# Reading a Nanobody Interface, Mutation by Mutation

The target is a phosphonate transporter protein from Roseomonas, possibly one domain of it. The binder is a nanobody, which reaches the target mainly through three loops, CDR1, CDR2 and CDR3. The site poses a mixed chemical problem: greasy and aromatic side chains lie beside acidic and basic ones, so a binder must fill the nonpolar surface without leaving charges unpaired. The structures and effects described here all come from computer prediction, not measurement, and may not reflect real binding.

Target sequence: MFDWLSTATAAELDSLPFGVISMSLDATVEHYNAMEGKLAGLTPGRVVGRNFFTSVAPCMNNAMVAGRFAEEAEIDAIIDYVLTLRMAPQRVKLRLLKRQDAKRMYVVVERRS

Starting nanobody sequence: QVQLVESGGGLVQAGGSLRLSCAASGITFSLSSLAWYRQDPGKQRALVARIDVLGRTDYDDSVKGRFTISRDNAKNTVHLQMNSLKPEDTAVYYCNARDEFLRQDYWGQGTQVTVSS

Structure prediction before any mutation:
């Protein structure tokens, strides 16, 4: 999953039927795909350049998500999660992706539950 | 439970065409990479064609220009259009789905393709 995410164009990411957040190693959002923007109720252009965990998605600013990205050099994890972004809680699966030698890390959101 | 059901195999003369189909259920199809493999007697399964989540394709050199893999995410199906068939294309063909989110591989039962000269 990491390999094709890292080589995908913005248009390719925006064609996906699930949420993708691409961020720098300091958690600055580099891409917020169209599906996540639609389902979260956020405009991607207003999200890019913000810190994902402190500004965009504070519900993920905890030891289960943000803490792992801060502390672990390598992540490939699938976790069940409850999103509380704007409205009623949503059960999702998160795929957390980080590689030691990469300049980007990812959160992938599947809302199928 | 996951199911992959292949169809479209059979006997065909050299130079003919077949269209293999694979219907998937019990997986998140849009998050899956899909492939066709072949198996010759006494050999391991070999990749024939692959299509990833983004629709990017990869082919074995022996089938480039003759075979086309495609996917239909609305119907949860993957296809292999096999044109200009040769006797050496004779094998059992297997559908493979890799759920990229769950990191799991699934396999069909296989369909026989026989190309007579």
């Amino acid at each position: 999953m990491f390999d094709w995410l890292s080589t995908a164009t913005a248009a390719e990411l925006d064609s996906l039927p699930f949420g993708v957040i691409s961020m720098s190693l300091d958690a600055t959002v580099e891409h917020y795909n169209a599906m996540e923007g639609k389902l979260a109720g956020l405009t991607p252009g207003r999200v890019v350049g913000r810190n994902f965990f402190t500004s965009v998605a504070p519900c993920m600013n905890n030891a289960m998500v943000a803490g792992r990205f801060a502390e672990e050099a390598e992540i490939d994890a699938i976790i069940d999660y409850v999103l509380t972004l704007r409205m009623a809680p949503q059960r999702v699966k998160l795929r957390l992706l980080k590689r030691q030698d990469a300049k980007r890390m990812y959160v992938v959101v599947e809302r199928r539950s | 439970q996951v199911q992959l059901v292949e169809s479209g195999g059979g006997l065909v003369q050299a130079g003919g065409s077949l269209r293999l189909s694979c219907a998937a259920s019990g997986i998140t199809f849009s998050l899956s990479s899909l492939a066709w493999y072949r198996q010759d007697p006494g050999k391991q399964r070999a990749l024939v064609a692959r299509i990833d989540v983004l629709g990017r394709t990869d082919y074995d050199d022996s089938v480039k220009g003759r075979f086309t893999i495609s996917r239909d995410n609305a119907k949860n199906t993957v296809h292999l259009q096999m044109n200009s068939l040769k006797p050496e294309d004779t094998a059992v063909y297997y559908c493979n789905a890799r759920d990229e989110f769950l990191r799991q591989d699934y396999w069909g039962q296989g369909t026989q393709v026989t190309v007579s000269s």

On the target, Trp4, Ala8, Leu16 and Phe18 offer nonpolar surface, while Glu12, Asp76 and Glu110 carry negative charge and Lys93 and Arg95 positive charge. In the starting design, CDR2 covers the Trp4 side and CDR3 lies along the strands bearing Ile78, Arg95 and Glu110. Each mutant below is compared with the best design so far.

## 1. L31V + L54E + F101I + R103L

The L31V + L54E + F101I + R103L mutant binds the target far worse, probably, so the starting design stands. In that design, Leu31 (CDR1) touches Phe18 and Glu110, Leu54 (CDR2) sits among Trp4, Ala8, Glu12 and Leu16, Phe101 (CDR3) spans a broad patch from Met1 to Glu110, and Arg103 (CDR3) forms a salt bridge with Asp76. The model cannot place the mutant reliably. One plausible problem is L54E, which puts a negative charge near Glu12, but the four mutations are not separated.

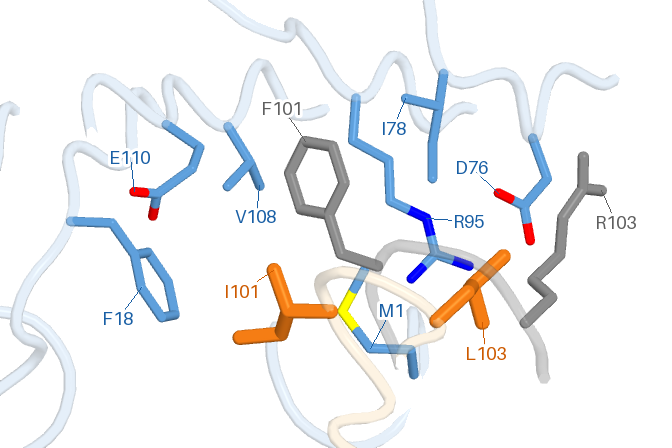
F101I and R103L in CDR3, old side chains gray and new ones orange, near the target's Ile78, Arg95 and Asp76 in blue. Throughout, dashed lines are the polar contacts of just the one model drawn; only those that persist from model to model count as bonds in the text.

## 2. D52N

Once D52N is in the sequence, affinity is predicted to be higher, and this mutant becomes the best design so far. Asp52, in CDR2, has no steady contact with the target; Asn52 makes only a light one with Trp4. The change removes a negative charge while keeping a similar size and shape. That may suit a spot beside an aromatic ring, though so small a contact explains little by itself.

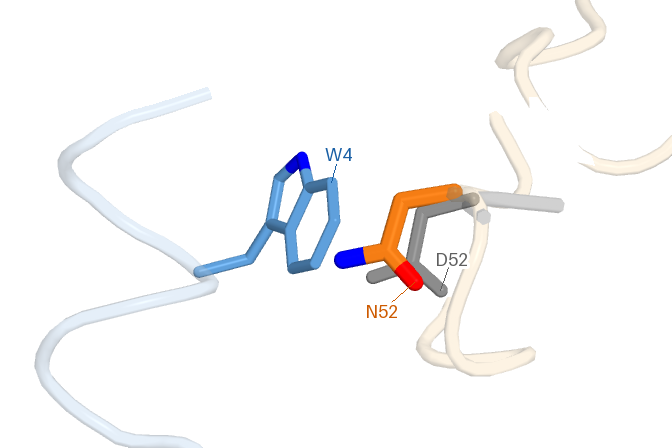
D52N in CDR2, beside the target's Trp4.

## 3. T28N

There is reason to expect that T28N makes binding to the target neither stronger nor weaker, and the D52N design is kept. Position 28 is in CDR1. In the current model Thr28 has no steady partner, although in the starting design it hydrogen-bonds to Glu110 and Arg112. Asn28 hydrogen-bonds to Glu110. A polar contact that comes and goes like this probably adds little.

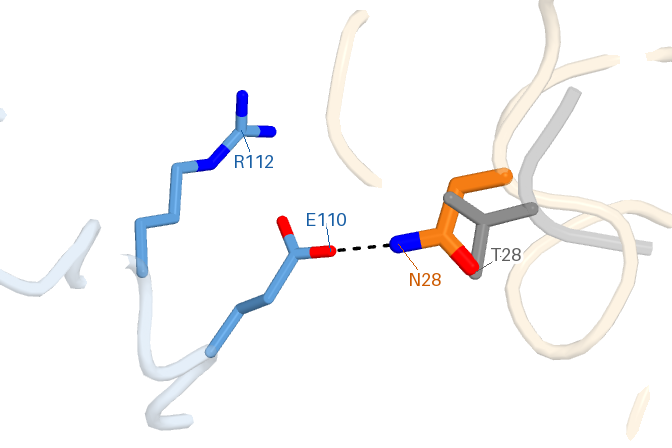
T28N in CDR1, with the target's Glu110 and Arg112.

## 4. T28N + L31F + V53P + L102Y

Tried T28N + L31F + V53P + L102Y; binding to the target rises by a large margin, per model, and all four mutations are carried forward. Asn28 again hydrogen-bonds to Glu110. Phe31 keeps Leu31's neighbors, Phe18 and Glu110. In CDR2, Pro53 still touches Trp4 but gives up Val53's contact with Phe18. In CDR3, Leu102 only grazes Ile78, whereas Tyr102 lies against Ile78, Lys93 and Glu110 and hydrogen-bonds to Glu110. Glu100 also gains contact with Trp4, and Phe101 a backbone hydrogen bond to Arg95. Tyr102 brings the most new contact, plausibly because it is both aromatic and polar, but the gain belongs to the group.

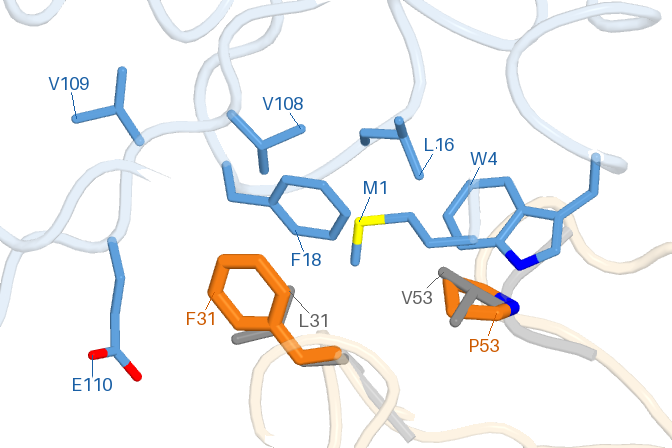
L31F and V53P, near the target's Phe18, Glu110 and Trp4.

## 5. N28K + P53Y + L54N + Y102W

For the N28K + P53Y + L54N + Y102W mutant, the interface with the target is predicted to bind far worse, and the best design so far is unchanged. The mutations replace Asn28 and its hydrogen bond to Glu110, Pro53 against Trp4, Leu54 in its nonpolar setting, and Tyr102 with its mix of packing and hydrogen bonding. The model finds no dependable placement, so the new contacts are unknown. L54N, which puts a polar group where a greasy one sat, is a reasonable suspect, though not an isolated one.

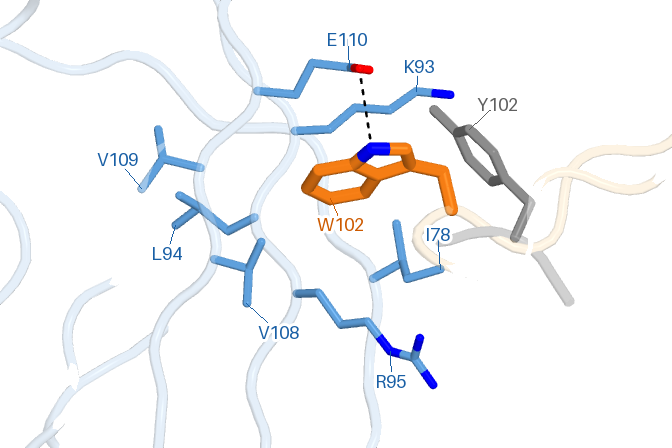
Y102W in CDR3, near the target's Ile78, Lys93 and Glu110.

## 6. N28T + P53L

The N28T + P53L mutant binds the target worse, probably, and is set aside. Thr28 loses the hydrogen bond to Glu110. Leu53 gains reach, touching Leu16 and Phe18 as well as Trp4, and Phe31 picks up Pro17. Elsewhere, Leu54 loses Ala8, Phe101 loses Leu94, and Glu100 loses a side-chain hydrogen bond to the backbone of Met1. The larger Leu53 may gain its contacts at its neighbors' expense, but the pair is not separated.

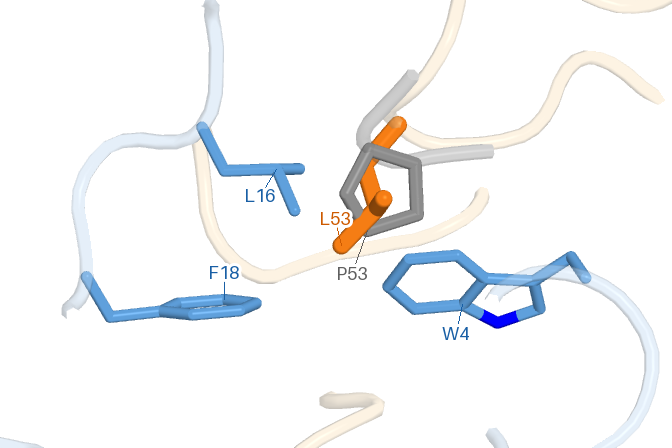
P53L in CDR2, with the target's Trp4, Leu16 and Phe18.

## 7. Y102F + R103Y

Once Y102F + R103Y is in the sequence, affinity is predicted to be lower, and the earlier design is retained. Both positions are in CDR3. Phe102 still rests on Ile78 and Lys93 but loses contact with Glu110, including the hydrogen bond. Tyr103 stays against Arg95 and gains a hydrogen bond to the backbone of Met1, but the salt bridge between Arg103 and Asp76 is gone. Lost polar and charged pairing probably outweighs the new bond, with the two contributions left unresolved.

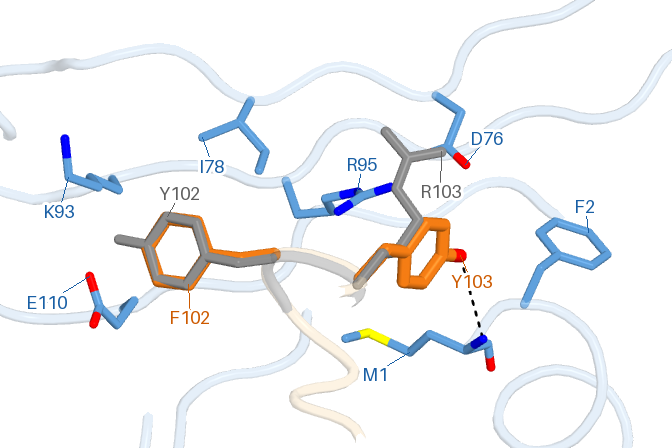
Y102F and R103Y in CDR3, near the target's Glu110, Asp76 and Arg95.

## 8. R56H

There is reason to expect that R56H makes binding to the target weaker, so Arg56 stays. This CDR2 residue hydrogen-bonds to both the backbone and side chain of Thr7 and forms a salt bridge with Glu12. His56 keeps only Glu12, through a hydrogen bond and close contact. Histidine is shorter and usually mostly uncharged near neutral pH, which likely makes it a poorer partner here.

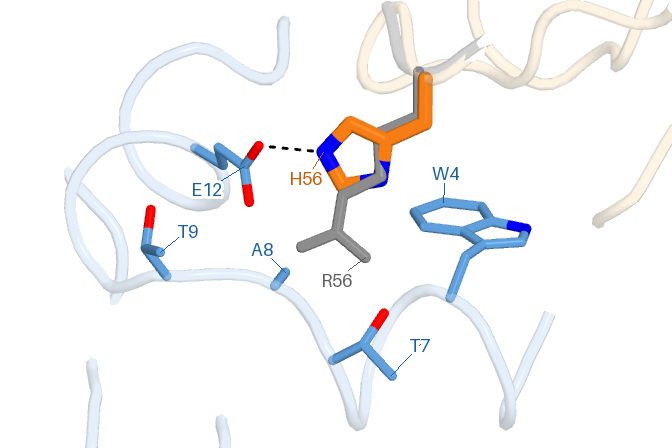
R56H in CDR2, near the target's Thr7 and Glu12.

## 9. N52Y

Tried N52Y; binding to the target drops sharply, per model, and Asn52 remains. In CDR2, Asn52 only brushes Trp4, while Tyr52 makes fuller contact with it. The listed contacts therefore do not explain the loss. One possibility is that the much larger side chain disturbs the fit around it, a cost a contact list would not show.

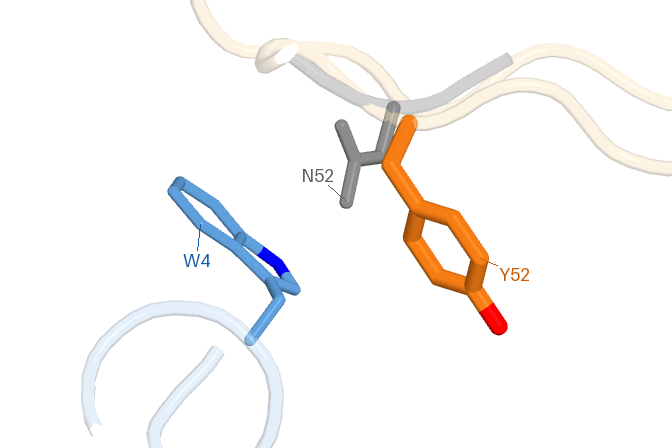
N52Y in CDR2, against the target's Trp4.

## 10. N28Q + N52V + P53K + Y102S

For the N28Q + N52V + P53K + Y102S mutant, the interface with the target is predicted to bind far worse, and nothing is carried forward. The set alters two residues next to Trp4, Asn52 and Pro53, and two that hydrogen-bond to Glu110, Asn28 and Tyr102. No reliable placement emerges, so the replacements' contacts cannot be read. Y102S removes an aromatic ring that covers Ile78 and Lys93, a likely but unproven contributor.

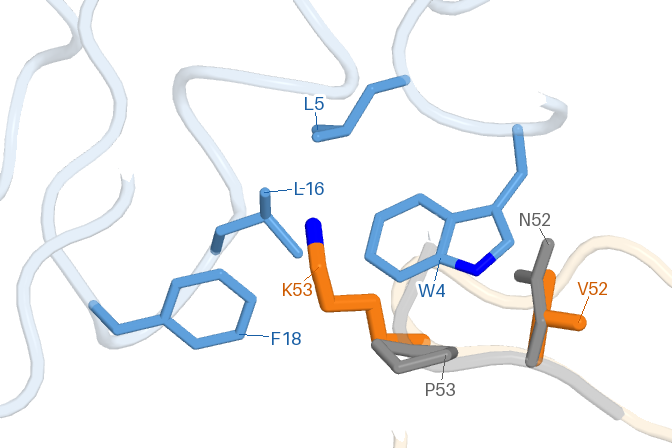
N52V and P53K, laid onto the earlier design's pose, near the target's Trp4.

## 11. P53F + E100D

The P53F + E100D mutant binds the target worse, probably, and the best design so far stays in place. Phe53 (CDR2) contacts Met1, Trp4, Leu5, Leu16 and Phe18, far more than Pro53, and Asn52 settles more firmly on Trp4. Asp100 (CDR3) keeps Trp4 and the backbone hydrogen bond to Arg95 but loses its contacts with Met1, including the side-chain hydrogen bond to that residue's backbone. Asp is one carbon shorter than Glu, which may explain the lost reach; which mutation costs more is unclear.

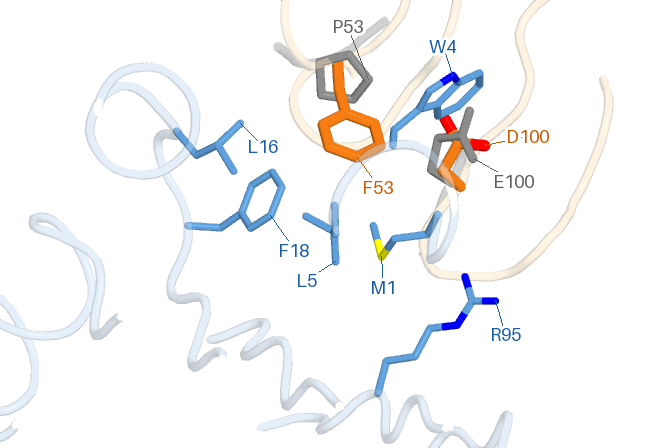
P53F and E100D, near the target's Met1, Trp4 and Phe18.

## 12. L54R

Once L54R is in the sequence, affinity is predicted to be far lower, and Leu54 is kept. This CDR2 leucine nestles among Trp4, Ala8, Glu12 and Leu16. With Arg54 the model offers no trustworthy placement. Glu12 could in principle attract the new positive charge, yet a long charged side chain probably suits the mainly nonpolar surroundings badly. Here a single mutation accounts for the whole drop.

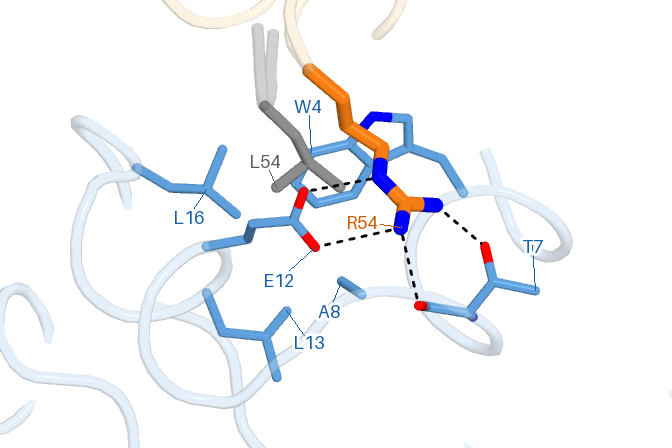
L54R in CDR2, near the target's Trp4, Ala8, Glu12 and Leu16.

## 13. S33T + R98N

There is reason to expect that S33T + R98N makes binding to the target stronger, and this mutant becomes the best design so far. Neither Ser33 (CDR1) nor Arg98 (CDR3) has a steady target contact, and neither do Thr33 and Asn98. The one reported gain is elsewhere: Glu100 now hydrogen-bonds to Trp4. An indirect effect through the binder's own loops is possible, but the contacts do not establish it or divide the credit.

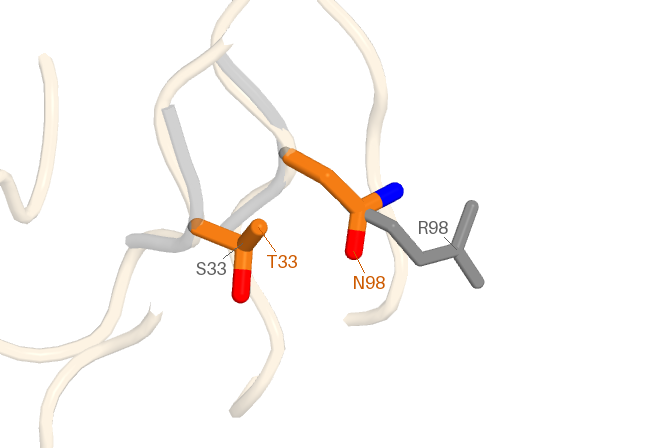
S33T and R98N, with no target residue close enough to be drawn.

## 14. N28T + S30D + P53V + Y102L

Tried N28T + S30D + P53V + Y102L; binding to the target falls steeply, per model, and the earlier design holds its place. Thr28 keeps the hydrogen bond to Glu110. Asp30 (CDR1) rests on Pro17, where Ser30 lightly meets Pro17 and Phe18. Val53 adds Phe18 to Trp4, and Phe31 and Phe101 both reach Met1. Leu102, however, only grazes Ile78, losing Lys93 and Glu110. Replacing an aromatic, polar side chain with a purely greasy one is the clearest loss, though not an isolated cause.

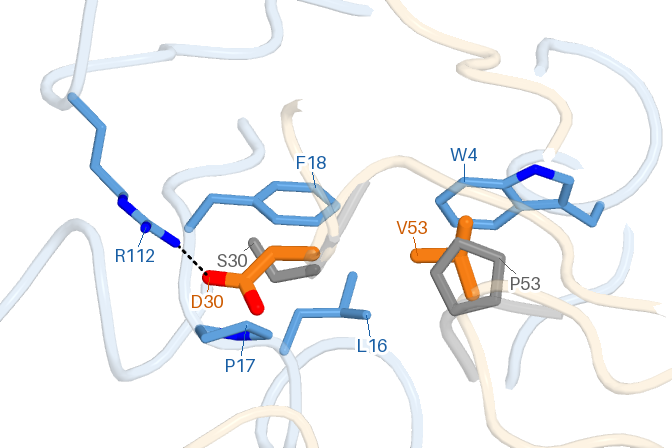
S30D and P53V, near the target's Pro17, Phe18 and Trp4.

## 15. N28S

For the N28S mutant, the interface with the target is predicted to bind no differently, and Asn28 is retained. In CDR1, Ser28 keeps the hydrogen bond to Glu110 that Asn28 makes. Both side chains are small and polar, which probably makes them interchangeable here.

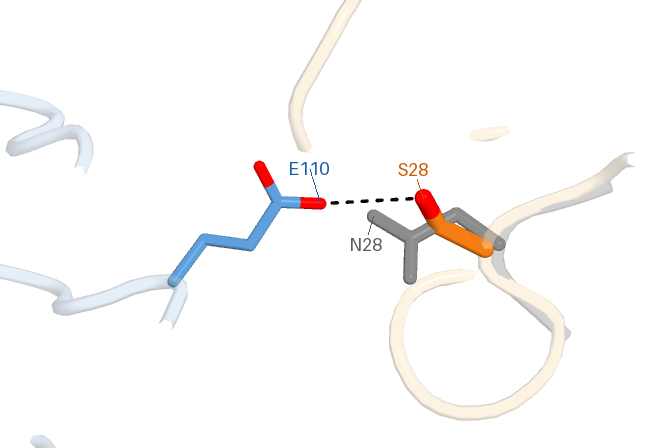
N28S in CDR1, with the target's Glu110.

## 16. L54A + E100V

The L54A + E100V mutant binds the target far worse, probably, and is not adopted. Ala54 loses Trp4 and Ala8, keeping Glu12 and Leu16 and gaining a backbone hydrogen bond to Ser15. Val100 still touches Trp4 and keeps the backbone hydrogen bond to Arg95, but Glu100's side-chain hydrogen bonds to Trp4 and the backbone of Met1 disappear. A smaller side chain at 54 and a nonpolar one at 100 plausibly both cost binding, in unknown shares.

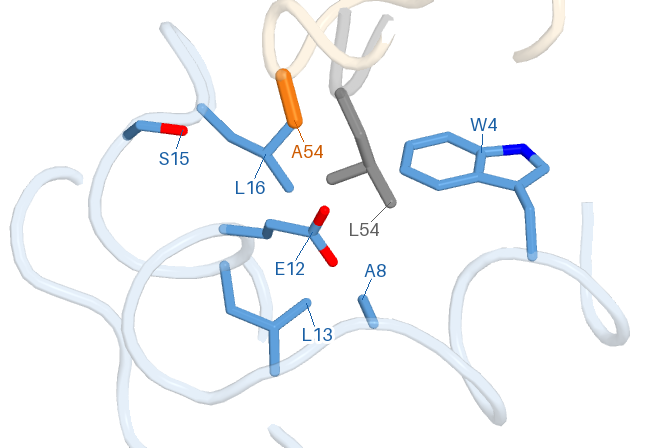
L54A in CDR2, near the target's Trp4, Ala8, Glu12 and Leu16.

## What this target wants from a binder

The best design overall is the one reached with S33T + R98N. It is predicted to bind far better than the starting nanobody, with a confidently modelled interface.

Final nanobody sequence: QVQLVESGGGLVQAGGSLRLSCAASGINFSFSTLAWYRQDPGKQRALVARINPLGRTDYDDSVKGRFTISRDNAKNTVHLQMNSLKPEDTAVYYCNANDEFYRQDYWGQGTQVTVSS

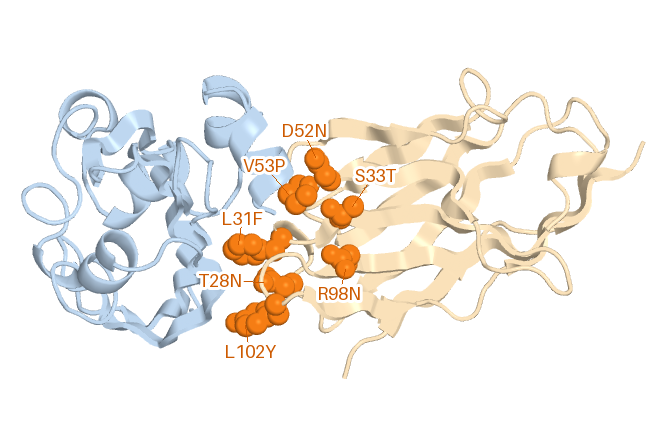
The whole final complex, target pale blue and binder pale orange, with side chains that differ from the start shown as orange spheres.

The predictions favor a greasy anchor at position 54, where Leu meets Trp4, Ala8, Glu12 and Leu16. Arg alone is costly there, and Glu, Asn and Ala appear only in mutants that lose ground. Position 56 favors Arg, which pairs with Glu12 and Thr7 better than His does.

Next to Trp4, more contact is not automatically better. Position 52 favors Asn over both Asp and the bulky Tyr. Pro53 belongs to the best design, and the larger side chains tried there gain no advantage even when they touch more of the target, but none was tested alone.

In CDR3, Tyr102 appears valuable for joining an aromatic surface to a hydrogen bond with Glu110. Glu100, reaching Met1 and Trp4, Phe101, covering the strands, and Arg103, paired with Asp76, also look worth keeping. The evidence for all four comes from combined mutations, so it is suggestive only.

Position 28 is tolerant: Thr and Asn score alike in one background, Asn and Ser in another. Phe31 arrived with a successful group, so its own share is unknown. Finally, S33T + R98N is a reminder that residues without target contacts can matter, for reasons the contacts leave open.